# Fitting a nanobody to the mixed surface of a FeoA-like domain

This site posed a problem of mixed chemistry: a binder had to cover exposed leucines on a short helix and a neighboring loop while accommodating the acidic side chains and backbone groups around them. The target was a ferrous iron transporter FeoA-like domain-containing protein from Bacteroidota, possibly one domain of it, and the binder was a 115-residue nanobody. All structures and effects here came from a prediction model, with no binding measured.

Target sequence: MQAEKTVADLKVGEKGIINHFKDDAMSLKLLEMGCLPDTEISLDFIAPLGCPVGITVAGYHLSLRKREAATIVIK

Starting nanobody: EVQLVESGGGLVQTGDSLRLSCAASGSISGFLLRAWFRQAPGKQRELVARVLYDGRIGYADFAKVRFTISRDTAKQTVYLQMSSLRPEDTAVYYCAVANRYRSYWGQGTQVTVSS

Predicted complex (target, then binder):
């Protein structure tokens, strides 16, 4: 078994393809923002304190807490 | 397994309206999200509109005024009513449904708006 890679493990400028979400409650929030499985997501910036992180998905720029980014599993 | 088939695309003129339909071949009652995306040549696929399992609707900024998403639960069909079409709306439009584990996508329907 491989350890799961998440959006929180991406480096600035890195892209990934969303596999699935770890968490039921958070998945609805992310889906409604356009973060769907099988879509490309990129990490655009990390704030000075390490949170929030800025991502691009489905043409939108979104801010996530690091904890939220860690629930998005990358292929 | 779920298959989605989009229809209603075509060639129209600036200012025209179109209604897109997305028919599902399996139950989509267990999915959290139903959505329309679009992709123009050379651009990233972008969210147009979505409806959640509980009926809450959201739109991209470019779609808020001119487009309306709706659904017919009995027919398992999702619609996108597009009004006041502009050449920049030219794209392939995709229907999608999703839960936390997976998404299903249609093959797309082409919408072309001439000036």
């Amino acid at each position: 078994m491989q350890a799961e890679k998440t959006v929180a493990d991406l480096k600035v400028g890195e892209k990934g393809i969303i596999n699935h979400f770890k968490d039921d409650a958070m998945s609805l929030k992310l889906l409604e923002m356009g973060c769907l499985p099988d879509t490309e997501i990129s990490l655009d910036f990390i704030a000075p304190l390490g949170c929030p992180v800025g991502i691009t998905v489905a043409g939108y720029h979104l801010s996530l807490r690091k904890r939220e980014a860690a629930t998005i599993v990358i292929k | 397994e779920v298959q989605l088939v989009e229809s209603g695309g075509g060639l129209v003129q600036t200012g025209d309206s179109l209604r897109l339909s997305c028919a599902a071949s399996g139950s989509i009652s267990g999915f959290l999200l139903r959505a329309w995306f679009r992709q123009a040549p050379g651009k990233q696929r972008e969210l147009v509109a979505r409806v959640l399992y509980d009926g809450r609707i959201g739109y991209a900024d470019f779609a808020k005024v001119r487009f309306t998403i709706s659904r017919d639960t009995a027919k398992q069909t999702v619609y996108l009513q597009m009004s006041s079409l502009r050449p920049e709306d030219t794209a392939v439009y995709y229907c999608a449904v999703a839960n936390r584990y997976r998404s299903y996508w249609g093959q797309g329907t082409q919408v072309t708006v001439s000036s």

Numbering runs sequentially along each chain and follows no antibody scheme. Each step was made on the current lead, initially the starting nanobody, and compared with it.

## The helix face and its neighboring loop

Step 1 changed L to F at position 33 in CDR1 and R to K at position 50 in CDR2, a pair predicted to be damaging. Binder L33 had rested against target L31 and L36, while R50 lay along target E32 and hydrogen-bonded to its backbone. The variant had no reliable pose, so neither the bulkier ring nor the shorter base could be singled out.

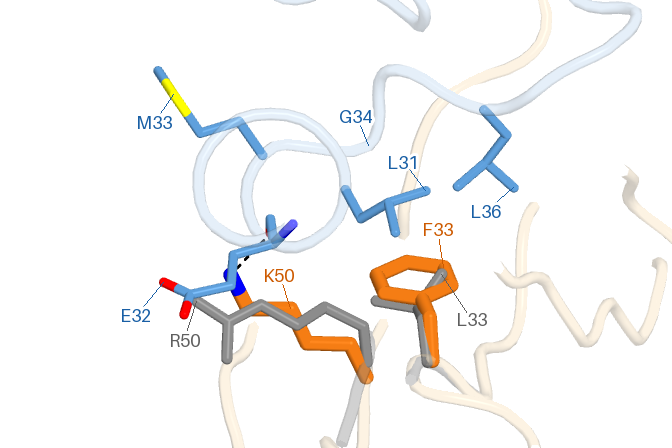
L to F at position 33 and R to K at position 50 beside target L31, E32 and L36, with old side chains gray, new ones orange and target residues blue. Dashes in these pictures mark polar contacts in a single prediction; the text goes by what most predictions agree on, which may be fewer bonds.

Step 2, R to Q at position 50 with Y to I at position 59, also underperformed in silico, and the model could not place the binder with confidence. Glutamine lacks the charge and reach that arginine had offered target E32. Binder Y59 in CDR2 had only grazed target Y60, making position 50 the likelier, though unproven, cause.

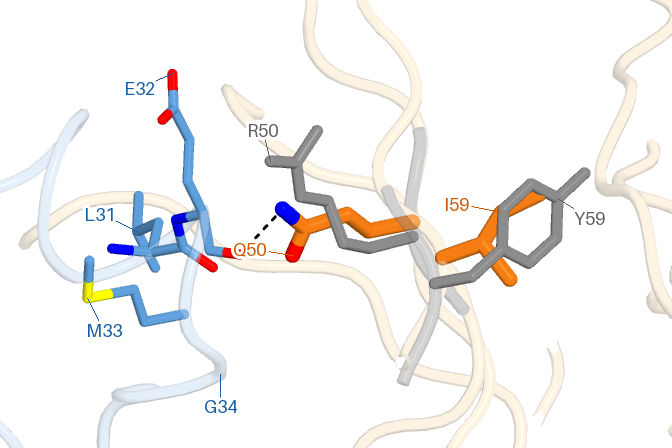
R to Q at position 50 and Y to I at position 59, with target L31, E32, M33 and G34.

Step 3 exchanged two CDR2 neighbors, L to Y at position 52 and Y to L at position 53, and the modelled interaction got weaker. Both original residues had contacted target L28, and L52 also reached target E32. The composition was unchanged, so placement presumably mattered, but no dependable pose showed how.

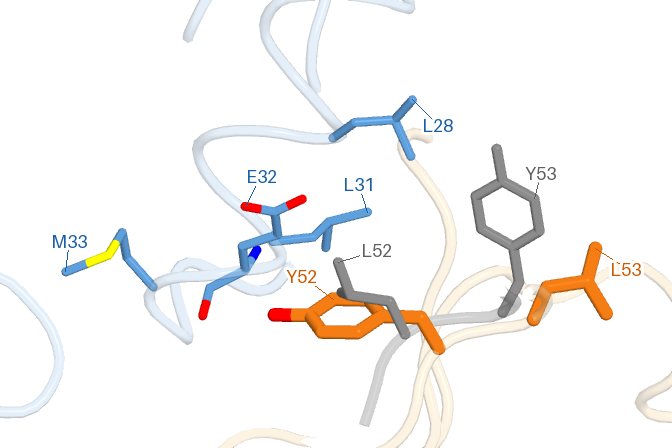
L to Y at position 52 and Y to L at position 53 near target L28, L31 and E32.

In step 4, Y to F at position 53 and A to Y at position 98 were together predicted to be deleterious. The first removed only a hydroxyl near target L28. The second put a large ring in CDR3 where a methyl group had met target L36. Crowding there was plausible, although the binding mode was too uncertain to confirm it.

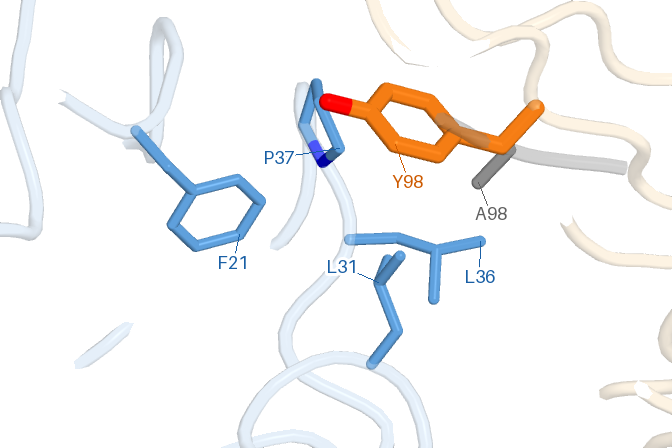
A to Y at position 98 with target F21, L31, L36 and P37.

## The CDR loops around the leucine patch

Step 5, Y to K at position 101 in CDR3, was predicted to be neutral and was not kept. Either side chain only brushed target N19, H20 and P37, so there was apparently little to lose. Next door, binder R100 moved a hydrogen bond from the backbone of target K22 to that of F21.

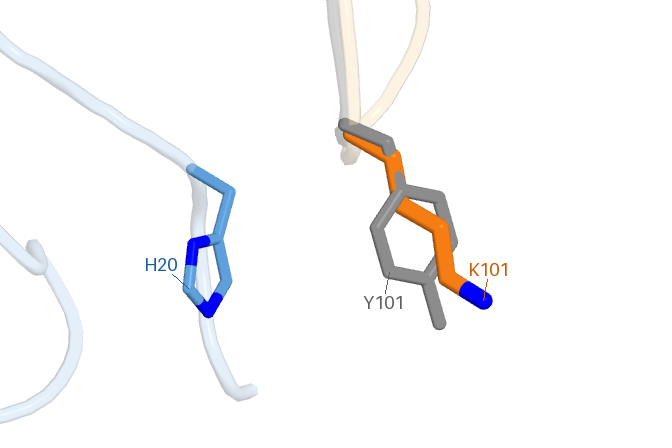
Y to K at position 101 beside target H20.

L to F at position 52, in step 6, was predicted to be tolerated. The ring kept the contacts with target L28 and E32 and added L31, while binder L32 reached target L28. There was evidently room for an aromatic residue, but the extra packing brought no clear gain, and L52 stayed.

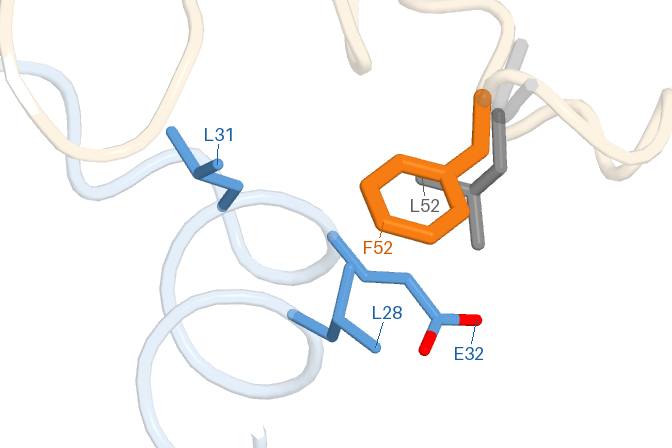
L to F at position 52 against target L28, L31 and E32.

Step 7 changed L to W at position 33, leaving the binder less likely to bind, by the model. Leucine had bridged target L31 and L36, whereas tryptophan gave no convincing pose. Since this substitution came alone, it suggested that the space between those target leucines could not take so large a ring.

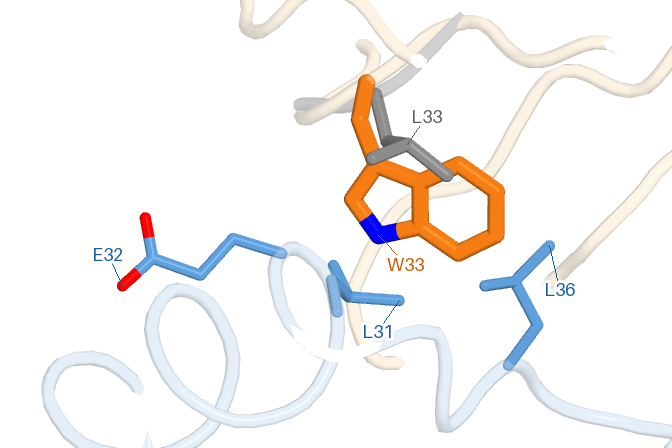
L to W at position 33, overlaid on the earlier design's pose, with target L31, E32 and L36.

Step 8 combined Y to V at position 53 with S to N at position 103 and was predicted to be damaging. Besides shrinking the side chain facing target L28, it replaced a CDR3 serine that had nestled against target P37 and hydrogen-bonded to both the P37 backbone and D38. Asparagine can also form hydrogen bonds, but at a different distance. With no settled pose, the cause remained open.

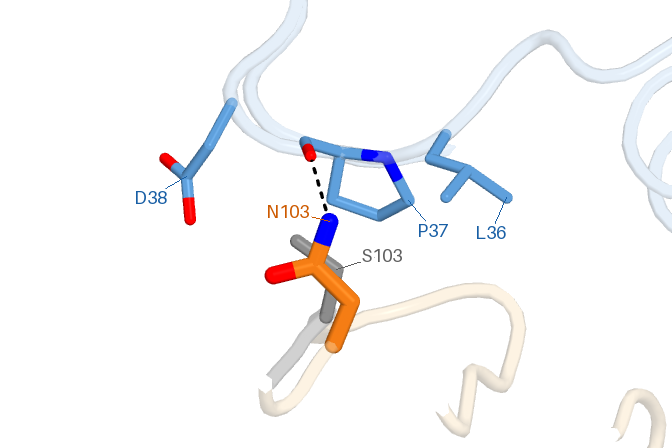
S to N at position 103 with target L36, P37 and D38.

N to M at position 99 in CDR3, the substitution in step 9, left the modelled interaction about as strong as before and was not adopted. Methionine, like asparagine, merely skimmed target L31 and P37, so its hydrophobicity probably went unused. Binder R100 picked up a contact with target K22.

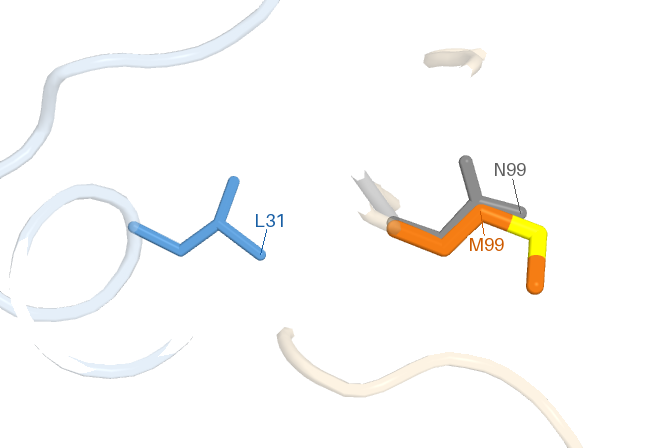
N to M at position 99 near target L31.

Step 10 changed R to M at position 34 in CDR1 and Y to E at position 53. The pair was predicted to be beneficial and became the current lead. Position 34 had no steady contact before or after, and E53 gave up the tyrosine's packing on target L28. Binder L52 also lost target L28 and binder L32 drew back from target L31, while framework L47 gained target G34. These contacts did not explain the gain, and neither substitution could claim it alone.

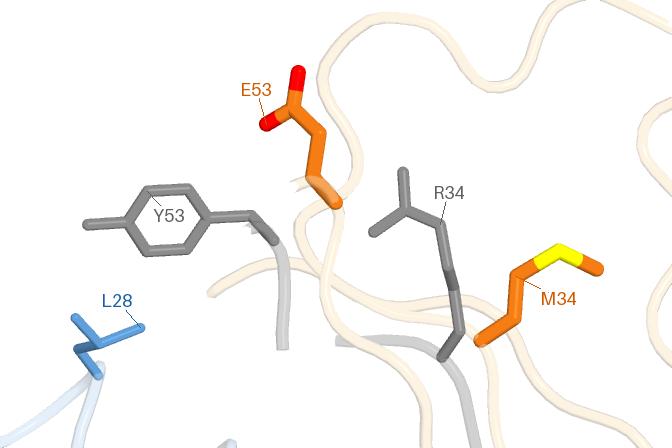
Y to E at position 53 and R to M at position 34, with target L28.

## The F21 strand, E32 and the P37 loop of the target

Step 11 made two CDR3 substitutions, R to Y at position 100 and R to I at position 102, and was predicted to be neutral. Y100 retained the backbone-to-backbone hydrogen bond with target F21 and the packing on F21 and S27. It lost the bond to the target K22 backbone but reached L28 and L31, and binder Y101 met target H20. Position 102 stayed marginal beside target P37. Neither positive charge seemed essential, though the current lead kept both.

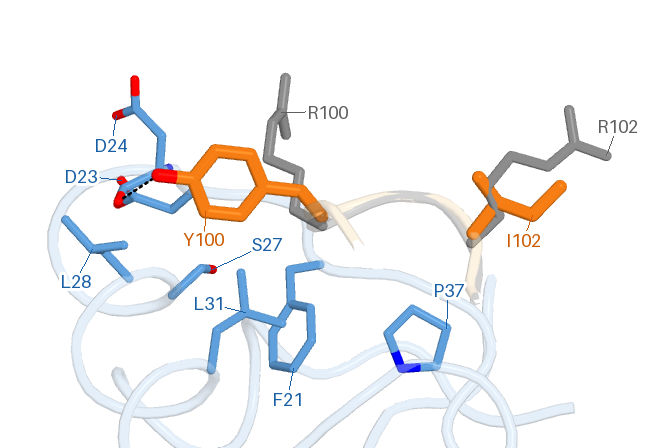
R to Y at position 100 and R to I at position 102, with target F21, S27, L28, L31 and P37.

With R to K at position 50 and R to W at position 100, step 12 was predicted to be severely deleterious. In the current lead, R50 formed a salt bridge with target E32 as well as the backbone hydrogen bond. Lysine keeps the charge but may not serve both partners as a guanidinium group can. Tryptophan might equally have crowded target F21, and there was no trustworthy pose to decide between these explanations.

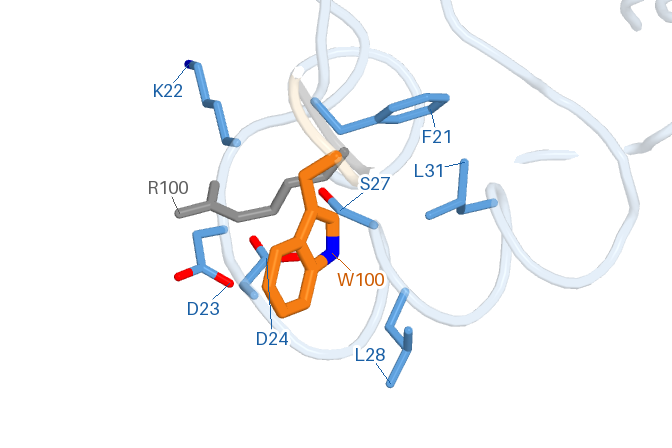
R to W at position 100 among target F21, K22, D24, S27 and L28.

The substitutions in step 13 were R to F at position 50 and N to F at position 99, and the modelled interaction got much weaker, with no well-defined complex. Phenylalanine could supply neither the salt bridge nor the hydrogen bond to target E32. Position 99 had been peripheral and had accepted methionine, which pointed toward position 50 without clearing the other ring.

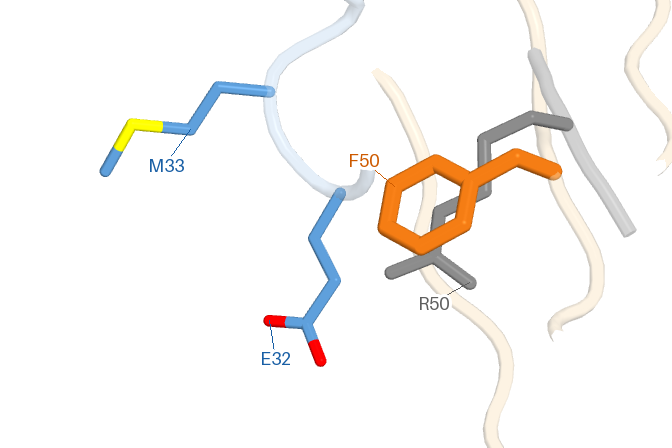
R to F at position 50 beside target E32 and M33.

Step 14, R to K at position 56 in CDR2, was predicted to be tolerated but was not carried forward. Binder R56 had its own salt bridge to target E32, and lysine made no lasting contact. That bridge looked dispensable, perhaps because R50 still paired with the same carboxylate.

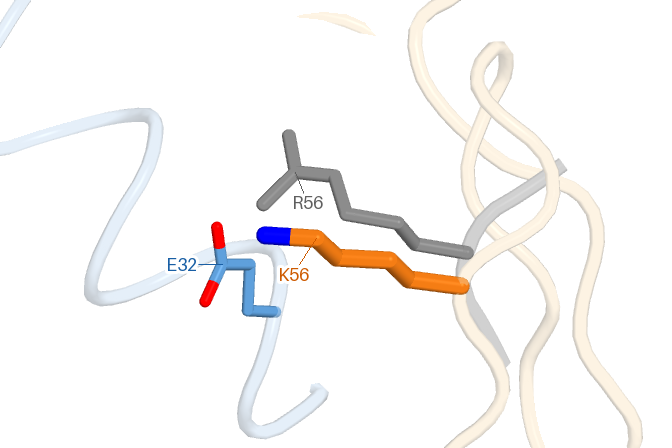
R to K at position 56 near target E32.

Step 15 introduced A to E at position 98 and R to E at position 100, making the binder far less likely to bind, by the model. No credible pose emerged. One carboxylate replaced the methyl against hydrophobic target L36, and the other replaced an arginine near acidic target D23 and D24. Burial of charge, repulsion or both could have been responsible.

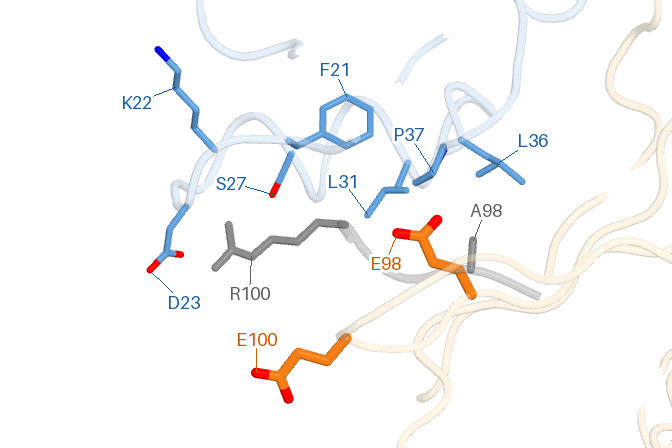
A to E at position 98 and R to E at position 100, overlaid on the earlier design's pose, with target F21, D23, L31 and L36.

On its own, S to L at position 103 underperformed badly in silico in step 16, and the model found no firm placement. Leucine removed the hydroxyl suited to the target P37 backbone and D38 and added bulk. Together with the asparagine variant, this suggested a site that needed a side chain both small and polar.

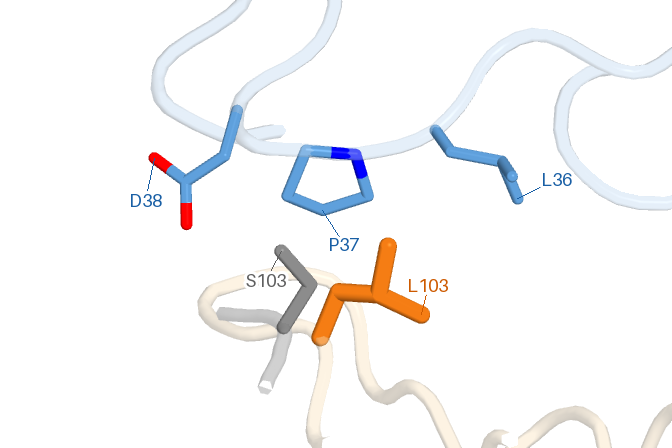
S to L at position 103 against target L36, P37 and D38.

## CDR1 and CDR3 along the helix

Step 17 changed L to F at position 32 in CDR1, which was predicted to be advantageous and became the current lead. Leucine had only glanced off target L31, whereas the ring lay across target L28, L31 and E32, probably filling unused space on the helix. Binder R100 also reached target L28 and traded its hydrogen bond to the K22 backbone for one to the D24 backbone. Binder Y101 hydrogen-bonded to target D23, while R50 lost its packing on target E32 but kept its polar contacts.

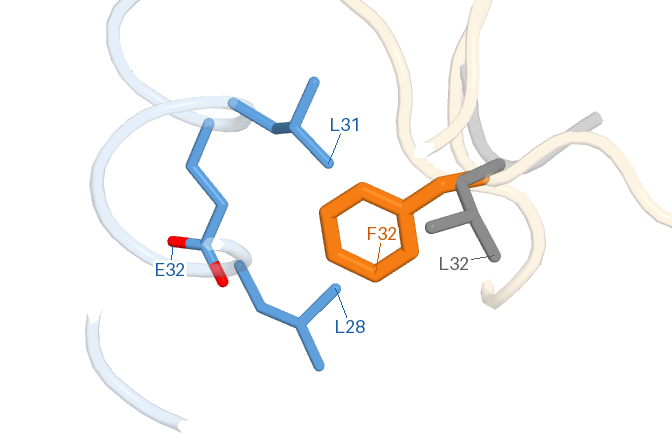
L to F at position 32 over target L28, L31 and E32.

Step 18 paired L to F at position 33 with R to H at position 100 and was predicted to be damaging. The binder shifted: F33 left target L36 for L28, L31 and E32, while binder F32 lost target L28 and E32. Framework F37 moved from target L36 to E32, and binder Q44 and R45 engaged target Y60. H100 kept target F21 and hydrogen-bonded to D24 but no longer covered D23, S27 or L28. The two CDR1 rings may have competed for the helix, though histidine could have contributed to the loss.

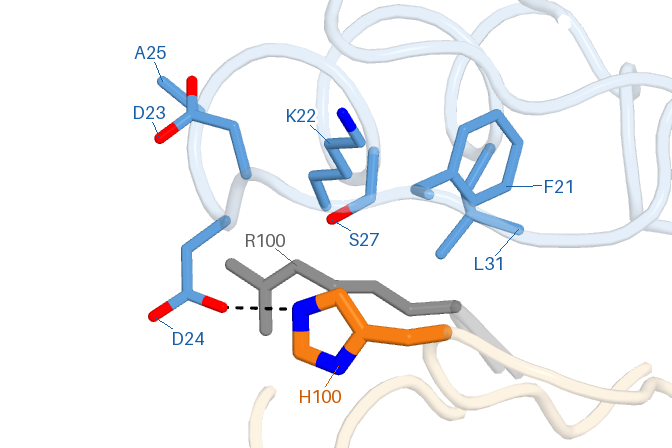
R to H at position 100 with target F21, D23, D24 and S27.

## The interface as a whole

The best design came from step 17 and carried L to F at position 32, R to M at position 34 and Y to E at position 53. It far outperformed the starting nanobody in silico, although the model was only moderately sure of its interface.

Final nanobody: EVQLVESGGGLVQTGDSLRLSCAASGSISGFFLMAWFRQAPGKQRELVARVLEDGRIGYADFAKVRFTISRDTAKQTVYLQMSSLRPEDTAVYYCAVANRYRSYWGQGTQVTVSS

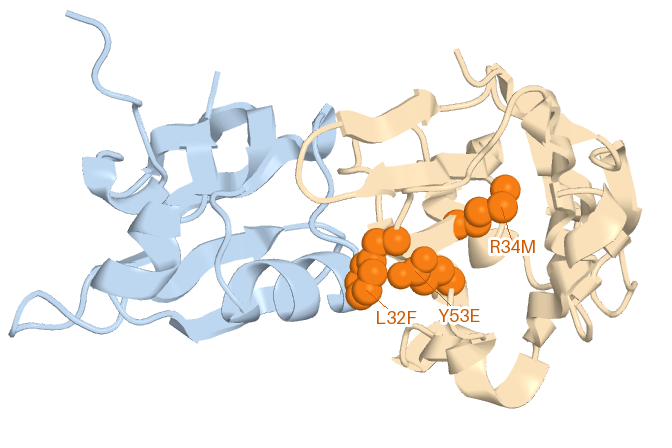
The final complex, with the target pale blue, the binder pale orange and side chains that differ from the start as orange spheres.

The predictions favored hydrophobic side chains matched to the available space: phenylalanine at binder position 32 across the target helix, leucine at 33 between target L31 and L36, and alanine at 98 against L36. Position 52 accepted leucine or phenylalanine. The framework contributed too, with F37 and W105 on target L36, and L47 contacting target Y60 and pairing backbones with A58.

Among the polar contacts, the predictions favored serine at 103 for target P37 and D38, and arginine at 50 for target E32, although arginine was only ever replaced alongside another substitution. Position 100 paired backbones with target F21 and accommodated arginine or tyrosine. Positions 56, 99, 101 and 102 each tolerated the replacement tried.

The clearest things to avoid, by the model, were tryptophan at 33 and leucine at 103. Paired substitutions also argued, less firmly, against phenylalanine at 33, replacing R50, bulk or charge at 98, and glutamate, tryptophan or histidine at 100.